# Mutating a nanobody against a Chishuiella DUF2490 protein

The target was a DUF2490 domain-containing protein from Chishuiella. Its binding site combined a surface of strands with neighboring loops rich in charged residues. The binder was a nanobody, numbered sequentially along its chain.

Target sequence: MKNLKVIIIGILGLVSNHLKAQLSPPGLGKADVVQWSALGIKQDINDKWQSVTYTGWGNKSEHDKYNPLEKNAIWILNQEFYKKINDKWRYSFALSYRRQNEFETNEFGDETKDVKQEFRVYGRINYQINLDKLKITPTFRQELRRFYTSDFKNDGDDWQLRSRFRIQFAYKLDEEERHKITASAESLFSTKYDIEKEDWSEFDYNESRFTLYYSYSPKNIPAQFNIGYMNNLVGNHNPYSVNYFAFDVILTNIF

Starting binder: QVQLQESGGGLVQAGGSLRLSCAASGNIYINDTMGWYRQAPGKEREFVASITNPGRTFYADSVKGRFTISRDNAKNTVYLQMNSLKPEDTAVYYCAVKRNGYNAWFIDYDYWGQGTQVTVSS

Predicted structure:
């Protein structure tokens, strides 16, 4: 009966275990409710290197509605390479592409759609603390983001450097390691290049992200299934929250 | 919970062969990676070979062409066929299993055997 432990929903006190950010929901800015889905492949390259490739897509509700499947909001393709330094330290490098639909409503109620594209390079370094059934992973992530219009042009205000600090808690619910709960908290800080000033803005807090995930790893299928929730607290002076519901699947060493 | 028992070690002259076996008991998952490491006296444990499901293999450069890893999923057993042994191969050989779950990106081999001695004489 150890595999039937109850999963507590609605806990804001985020305890236990980490979620790897490569499949976490992206930030979409102002929205009411977001649905996120992703599919990833983890593949050992050798004894020290792993490749992770994923694609993901997000949908969001209309204003004042709660059907998160109404509008396609974003598509992501991501490639990350991890290297183990030793038993505790790991780092990664990644390339990412996002295609995001931005919706605006004019004063007459007409809705328009615009497309924003982004290329991103980033690196991570993390440290693992192993405590029996609990793993704690602080992570630093540094990213450089470049934005484009739908026709791959830019207007000069299209660079961002972003730093991300995350702590994750992962707790295995059973001795067979088929069931896990993961919680995280993350803070994001950035600076943007301002073409008119020919200088970078102040390095400022942007948002926080809080996640809670349940993970299931079947014994006879090389897959892990994850369902989760993210609260994205956006902004400093007039903050707002966005609720994300996530489902992802990770296939491991299928080649 | 996984337990690993190595066998097949021993003393052999240079140029000889040995076959190591590692029987795994407990919960072995289809996407677990099984492997062999070795540790010579006064040295750090080093990678020798590993095998994934569906059977992709990796080898340390020092053993490529001489060692062959294989697994029998029905018996939950991994084998290391060691040919053309050199005195430098003298070490305690450890079997290991890596659990490829949600957190597998950062998890080393989770389970280790007690080791079996391989000694290669000149």
């Amino acid at each position: 009966m150890k595999n039937l432990k109850v999963i507590i929903i609605g806990i804001l006190g985020l305890v236990s275990n980490h979620l790897k950010a490569q499949l976490s929901p992206p930030g979409l800015g102002k929205a009411d409710v977001v649905q996120w889905s992703a599919l990833g492949i983890k593949q050992d390259i050798n004894d020290k290197w792993q490749s992770v490739t994923y694609t993901g897509w997000g949908n969001k509700s209309e204003h004042d509605k709660y059907n998160p499947l109404e509008k396609n909001a974003i598509w992501i393709l991501n490639q990350e390479f991890y290297k183990k330094i030793n038993d505790k330290w790991r780092y990664s490098f990644a390339l990412s592409y996002r295609r995001q639909n931005e919706f605006e409503t004019n004063e007459f109620g007409d809705e328009t759609k615009d497309v924003k594209q982004e290329f991103r390079v980033y690196g991570r370094i993390n440290y693992q603390i192993n405590l029996d059934k609990l793993k704690i992973t602080p992570t630093f992530r540094q990213e450089l983001r470049r934005f484009y219009t739908s026709d791959f042009k830019n207007d000069g205000d299209d660079w961002q450097l972003r730093s991300r600090f995350r702590i994750q808690f992962a707790y295995k619910l059973d001795e067979e390691e088929r069931h896990k709960i993961t919680a995280s908290a993350e803070s994001l800080f950035s600076t943007k290049y301002d073409i008119e000033k020919e200088d970078w803005s102040e390095f400022d807090y942007n948002e926080s992200r809080f996640t809670l995930y349940y993970s299931y790893s079947p014994k006879n299928i090389p897959a892990q299934f994850n369902i989760g929730y993210m609260n994205n607290l956006v902004g400093n002076h007039n903050p707002y929250s966005v609720n994300y519901f996530a489902f992802d699947v990770i296939l491991t060493n299928i080649f | 919970q996984v337990q690993l028992q190595e066998s097949g070690g021993g003393l052999v002259q240079a140029g000889g062969s040995l076959r190591l076996s590692c029987a795994a008991s407990g919960n072995i998952y289809i996407n677990d990676t099984m492997g062999w490491y070795r540790q010579a006296p006064g040295k750090e444990r080093e990678f020798v070979a590993s095998i994934t499901n569906p059977g992709r293999t990796f080898y340390a450069d020092s053993v490529k062409g001489r060692f062959t890893i294989s697994r029998d999923n029905a018996k939950n057993t991994v084998y290391l066929q060691m040919n053309s042994l050199k005195p430098e191969d003298t070490a305690v050989y450890y079997c290991a299993v890596k659990r490829n779950g949600y957190n597998a990106w950062f998890i080393d081999y989770d389970y280790w055997g007690q080791g079996t001695q391989v000694t290669v004489s000149s």

Every structure and binding outcome here was computed, and none was measured in an experiment.

## Charged contacts and the CDR1 edge

Given N27Q and D108K, predicted binding dropped sharply, and the starting design remained the running best. The binder's N27, in CDR1, had rested against target E176, while D108, in CDR3, had formed a salt bridge with target R90. The mutant had no reliable pose. Lysine may have repelled R90, but neither mutation was tested alone.

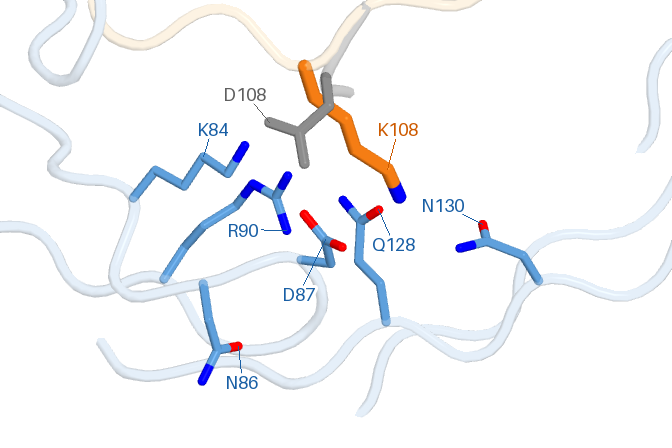
D108K laid onto the earlier pose, with the old side chain gray, the new one orange and target residues, including K84, D87 and R90, blue. Here and below, any dashes link polar atoms that lie close in one sampled model; the text goes by what most predictions agree on, which may be fewer bonds.

K98R in CDR3 held the advantage in predicted binding and became the running best. Both lysine and arginine formed a salt bridge with target D44, though the binder's Y102 lost contact with target I250. Arginine's broad guanidinium group may have met the carboxylate at a better angle.

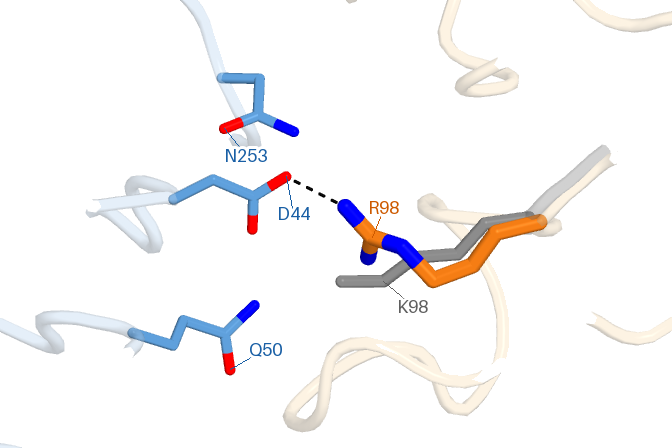
K98R with target D44, Q50 and N253.

Y29Q and N100E left predicted binding about flat and were not kept. In CDR1, glutamine preserved tyrosine's hydrogen bond to the backbone of target E176 but lost its packing against R178 and K219. In CDR3, E100 still touched target T252 and gained a salt bridge with K42, while sitting near the like-charged D44. Gains and losses may have canceled.

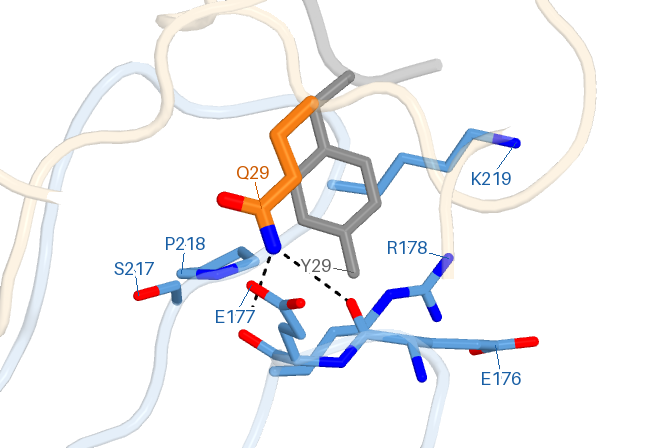
Y29Q with target E176, R178 and K219.

Next came N31Q in CDR1, which hurt predicted binding and was discarded. The longer amide kept the contact with target P222 and reached T252. However, the pose shifted, separating binder P54 from target F255 and binder W105 from target Y82. The extra length perhaps nudged the nanobody out of position.

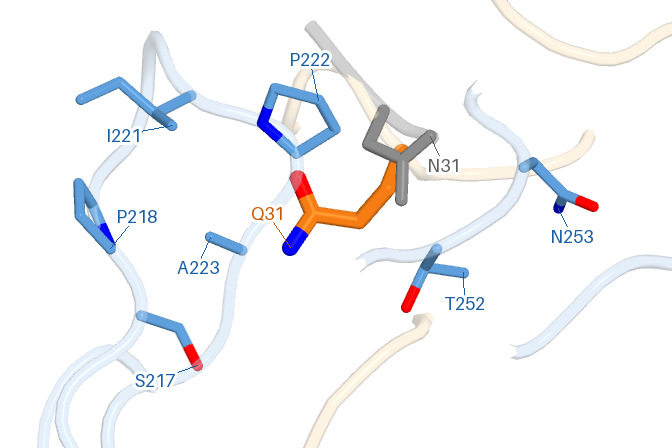
N31Q with target P222, A223 and T252.

## CDR3 on the strands

The change to A104I and I107G tightened the modelled hold, making this mutant the running best. Alanine had only grazed target K42 and Q50, whereas I104 packed against L23, V52 and Y82, plausible partners for a hydrophobic side chain. Position 107 gave up its packing on target K48 and W49, and the backbones of binder N103 and W105 gained hydrogen bonds to target K42. Either added packing or glycine's flexibility could have helped.

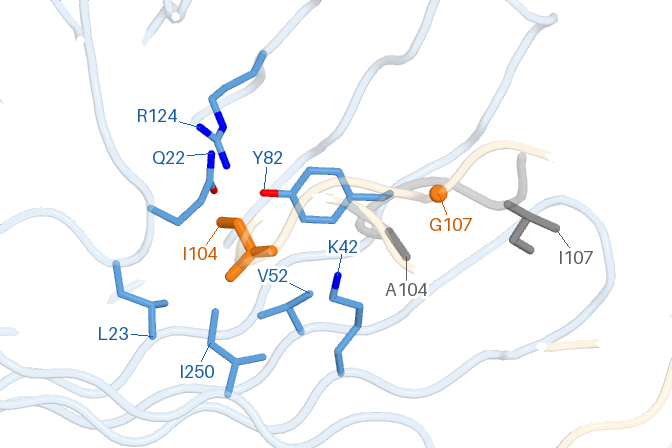
A104I and I107G with target L23, K42, V52 and Y82, the old binder laid onto the new pose.

With W105Y and F106E, the binder was expected to bind more tightly, and both mutations were carried forward. Tryptophan had packed against target Y82, R124 and N126. Tyrosine hydrogen-bonded to R124, packed against R166 and Q168, and bonded through its backbone to N126 and Q128. E106 traded phenylalanine's contacts with target D47 through Q50 and K84 for packing on K135, keeping a backbone bond to R90.

Binder G101, I104 and G107 also gained backbone bonds, although D108 lost its salt bridge with target R90. Together, the two more polar residues seemed to settle the loop onto this polar surface.

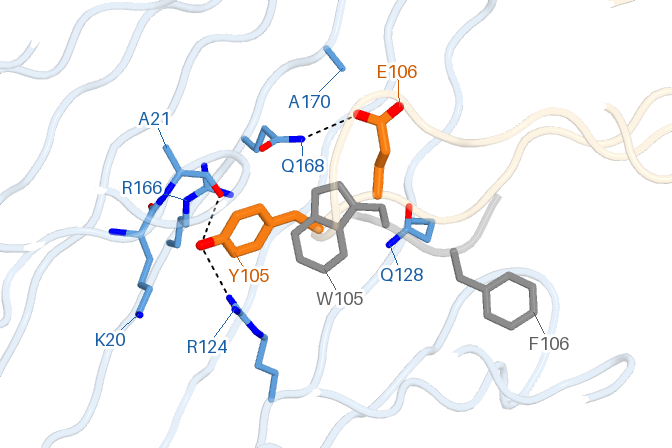
W105Y and F106E with target R124, Q128, R166 and Q168, the old binder laid onto the new pose.

Given Y102V and Y105S, predicted binding fell steeply, so the pair was rejected. Y102 had lain against target K180, and Y105 had engaged R124, R166 and Q168. No dependable pose emerged. The smaller side chains probably could not replace the rings' reach and surface, though which loss mattered more was unresolved.

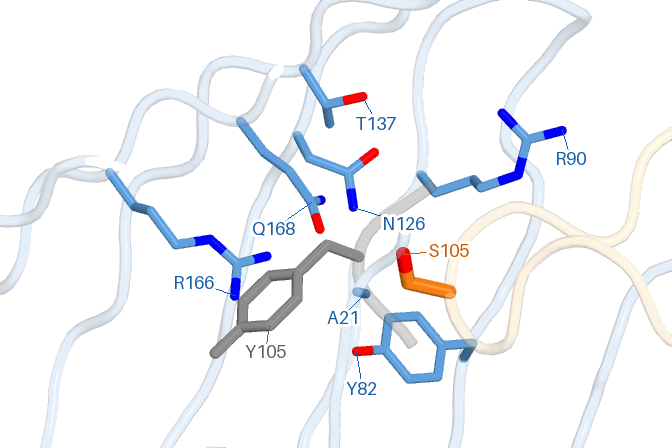
Y105S with target N126, R166 and Q168.

I104G against the running best was roughly a tie in predicted binding and was not adopted. Glycine lost the packing on target V52 and the backbone bond to Y82, while binder E106 moved its backbone bond from target R90 to K135. The loop apparently could rearrange, making isoleucine dispensable in this background.

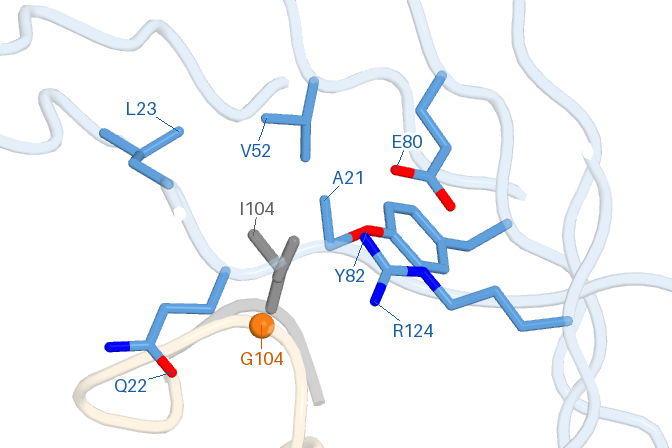
I104G with target L23, V52 and Y82.

## CDR1, its neighbors and the target's loops

I30A in CDR1 sent predicted binding far below the running best and was dropped. Alanine retained the backbone hydrogen bond with target K219 and still touched N220, I221 and P222. Yet the pose shifted, and binder N27 and Y29 lost hydrogen bonds to the backbone of target E176 through R178. Isoleucine's bulk likely braced CDR1 so that its neighbors could reach that loop.

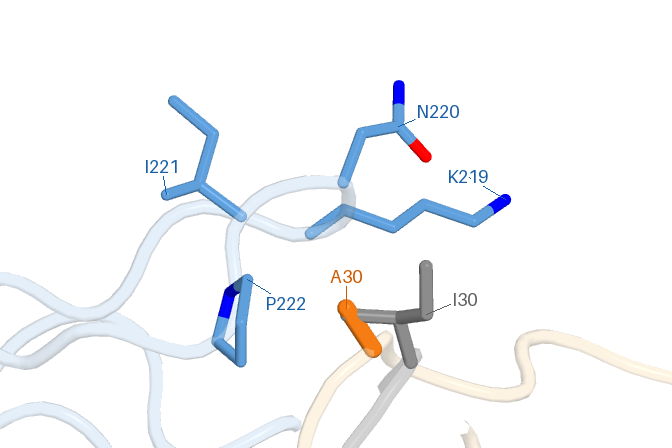
I30A with target K219, N220, I221 and P222.

Then came N53F in CDR2, which hardly changed predicted binding and was not kept. Neither asparagine nor phenylalanine made lasting contact with the target, so the ring seemingly had nothing to pack against. A new hydrogen bond from binder T33 to target N253 brought no clear benefit.

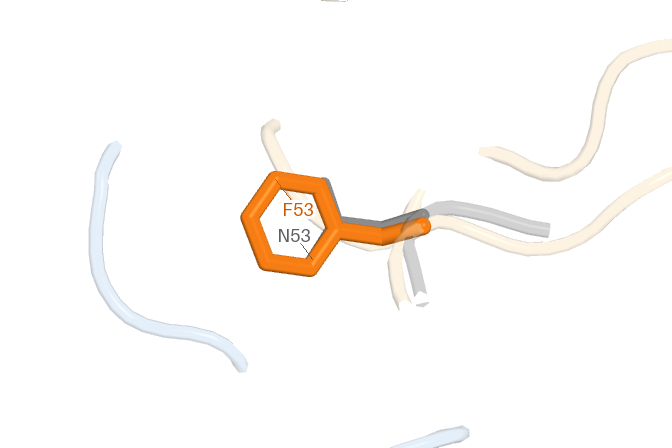
N53F, with no target residue close enough to be drawn.

The change to Y29H and G101Y loosened the modelled hold greatly, leaving the running best in place. By now Y29 was hydrogen-bonding to the backbone of target E176, E177 and R178 and packing along S217 through K219. Histidine kept only the E176 bond and touched E177. In CDR3, Y101 exchanged glycine's backbone bond to target Q224 for contacts with K42, E177 and K180. Lost CDR1 contacts, a crowded CDR3 or both could have been responsible.

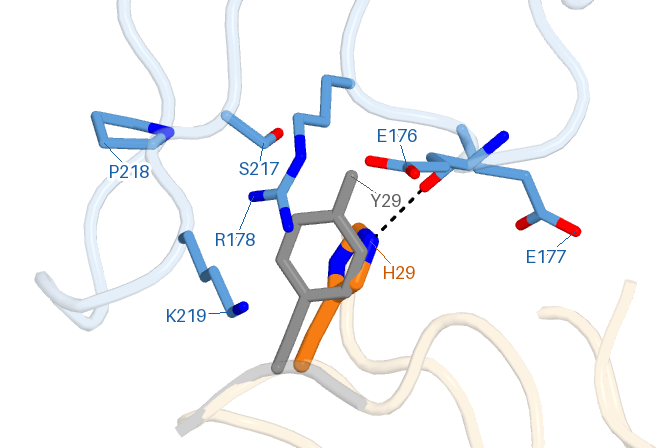
Y29H with target E176, E177, R178 and K219.

With I30A and N53F together, the binder was expected to bind far less tightly, and the mutant was set aside. F53 again found no steady partner. A30 kept its local contacts, but the pose moved and the same three bonds to target E176 through R178 disappeared. The single mutants pointed to I30A as the cause.

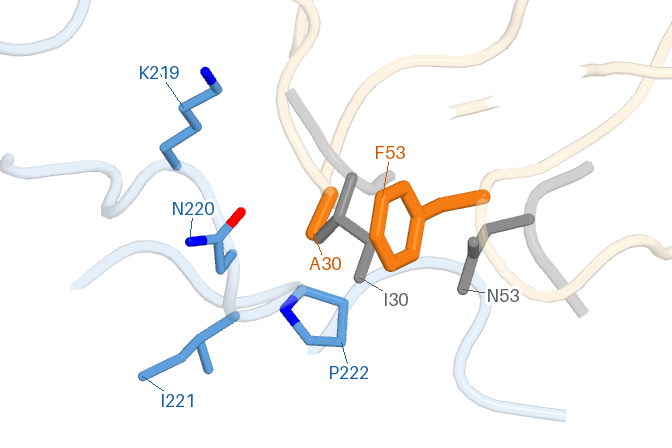
I30A and N53F with target K219 through P222.

Given Y29P and I104G, predicted binding dropped heavily, and neither was retained. Proline merely brushed target K219, losing all of tyrosine's hydrogen bonds, and binder R99 lost its salt bridge with target E177. G104 left target V52 and Y82 for a backbone bond to K42. Since I104G alone had been tolerated, proline, which is rigid and cannot donate a hydrogen bond, was the likelier cause.

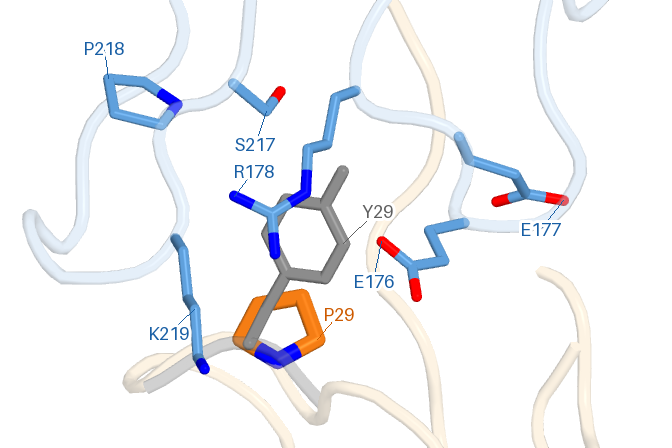
Y29P with target E176, R178, P218 and K219.

For Y29G and N31D, the advantage in predicted binding went to the running best by a wide margin. Glycine removed the side chain spanning two target loops, while aspartate introduced charge where N31 had touched target P222. No trustworthy pose was found, and the two effects could not be separated.

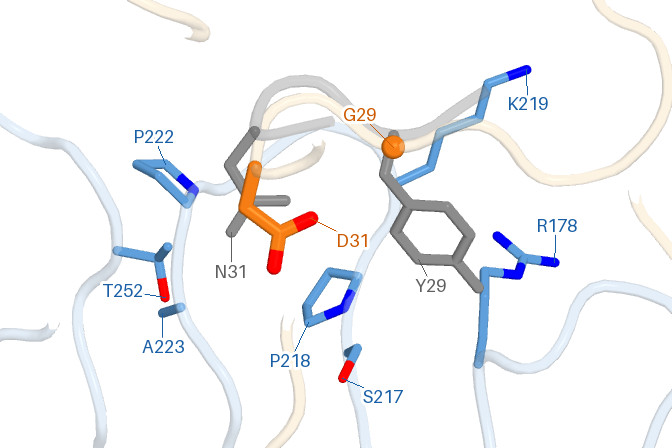
Y29G and N31D with target R178, K219, P222 and T252.

## The whole interface

The best design carried K98R, A104I, W105Y, F106E and I107G. It had a confidently modelled interface and was predicted to bind far better than the start.

Final binder: QVQLQESGGGLVQAGGSLRLSCAASGNIYINDTMGWYRQAPGKEREFVASITNPGRTFYADSVKGRFTISRDNAKNTVYLQMNSLKPEDTAVYYCAVRRNGYNIYEGDYDYWGQGTQVTVSS

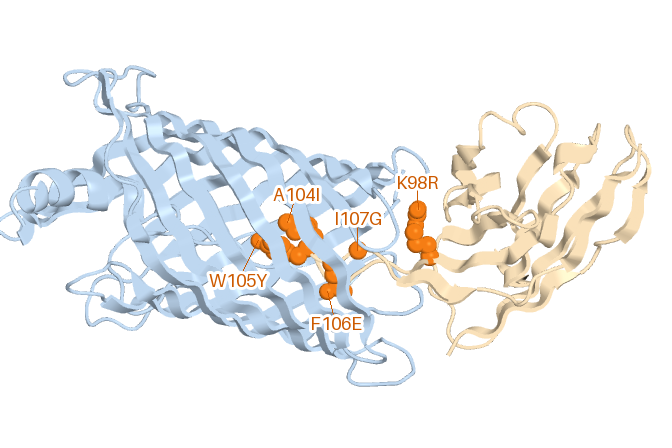
The final complex, with the target pale blue, the binder pale orange and side chains that differ from the start as orange spheres.

The predictions favored a binder anchored by CDR1 on the target's loops and by CDR3 on its strands. In CDR1, they favored a bulky hydrophobic residue at 30 against target K219 through P222, and asparagine over glutamine at 31. Tyrosine at 29 linked two target loops, although glutamine had been tolerated alongside N100E in an earlier background.

In CDR3, they favored arginine at 98 facing target D44, tyrosine at 105 beside target R124, R166 and Q168, and a backbone free to hydrogen-bond along the strands. E106 and G107 were supported only as members of pairs, while positions 53 and 104 accepted very different side chains.

The clearest change to avoid was shrinking I30. With less certainty, because the mutations came in pairs, the predictions also argued against histidine, proline or glycine at 29, bulk at 101, trimming the tyrosines at 102 and 105, and reversing the charge at 108.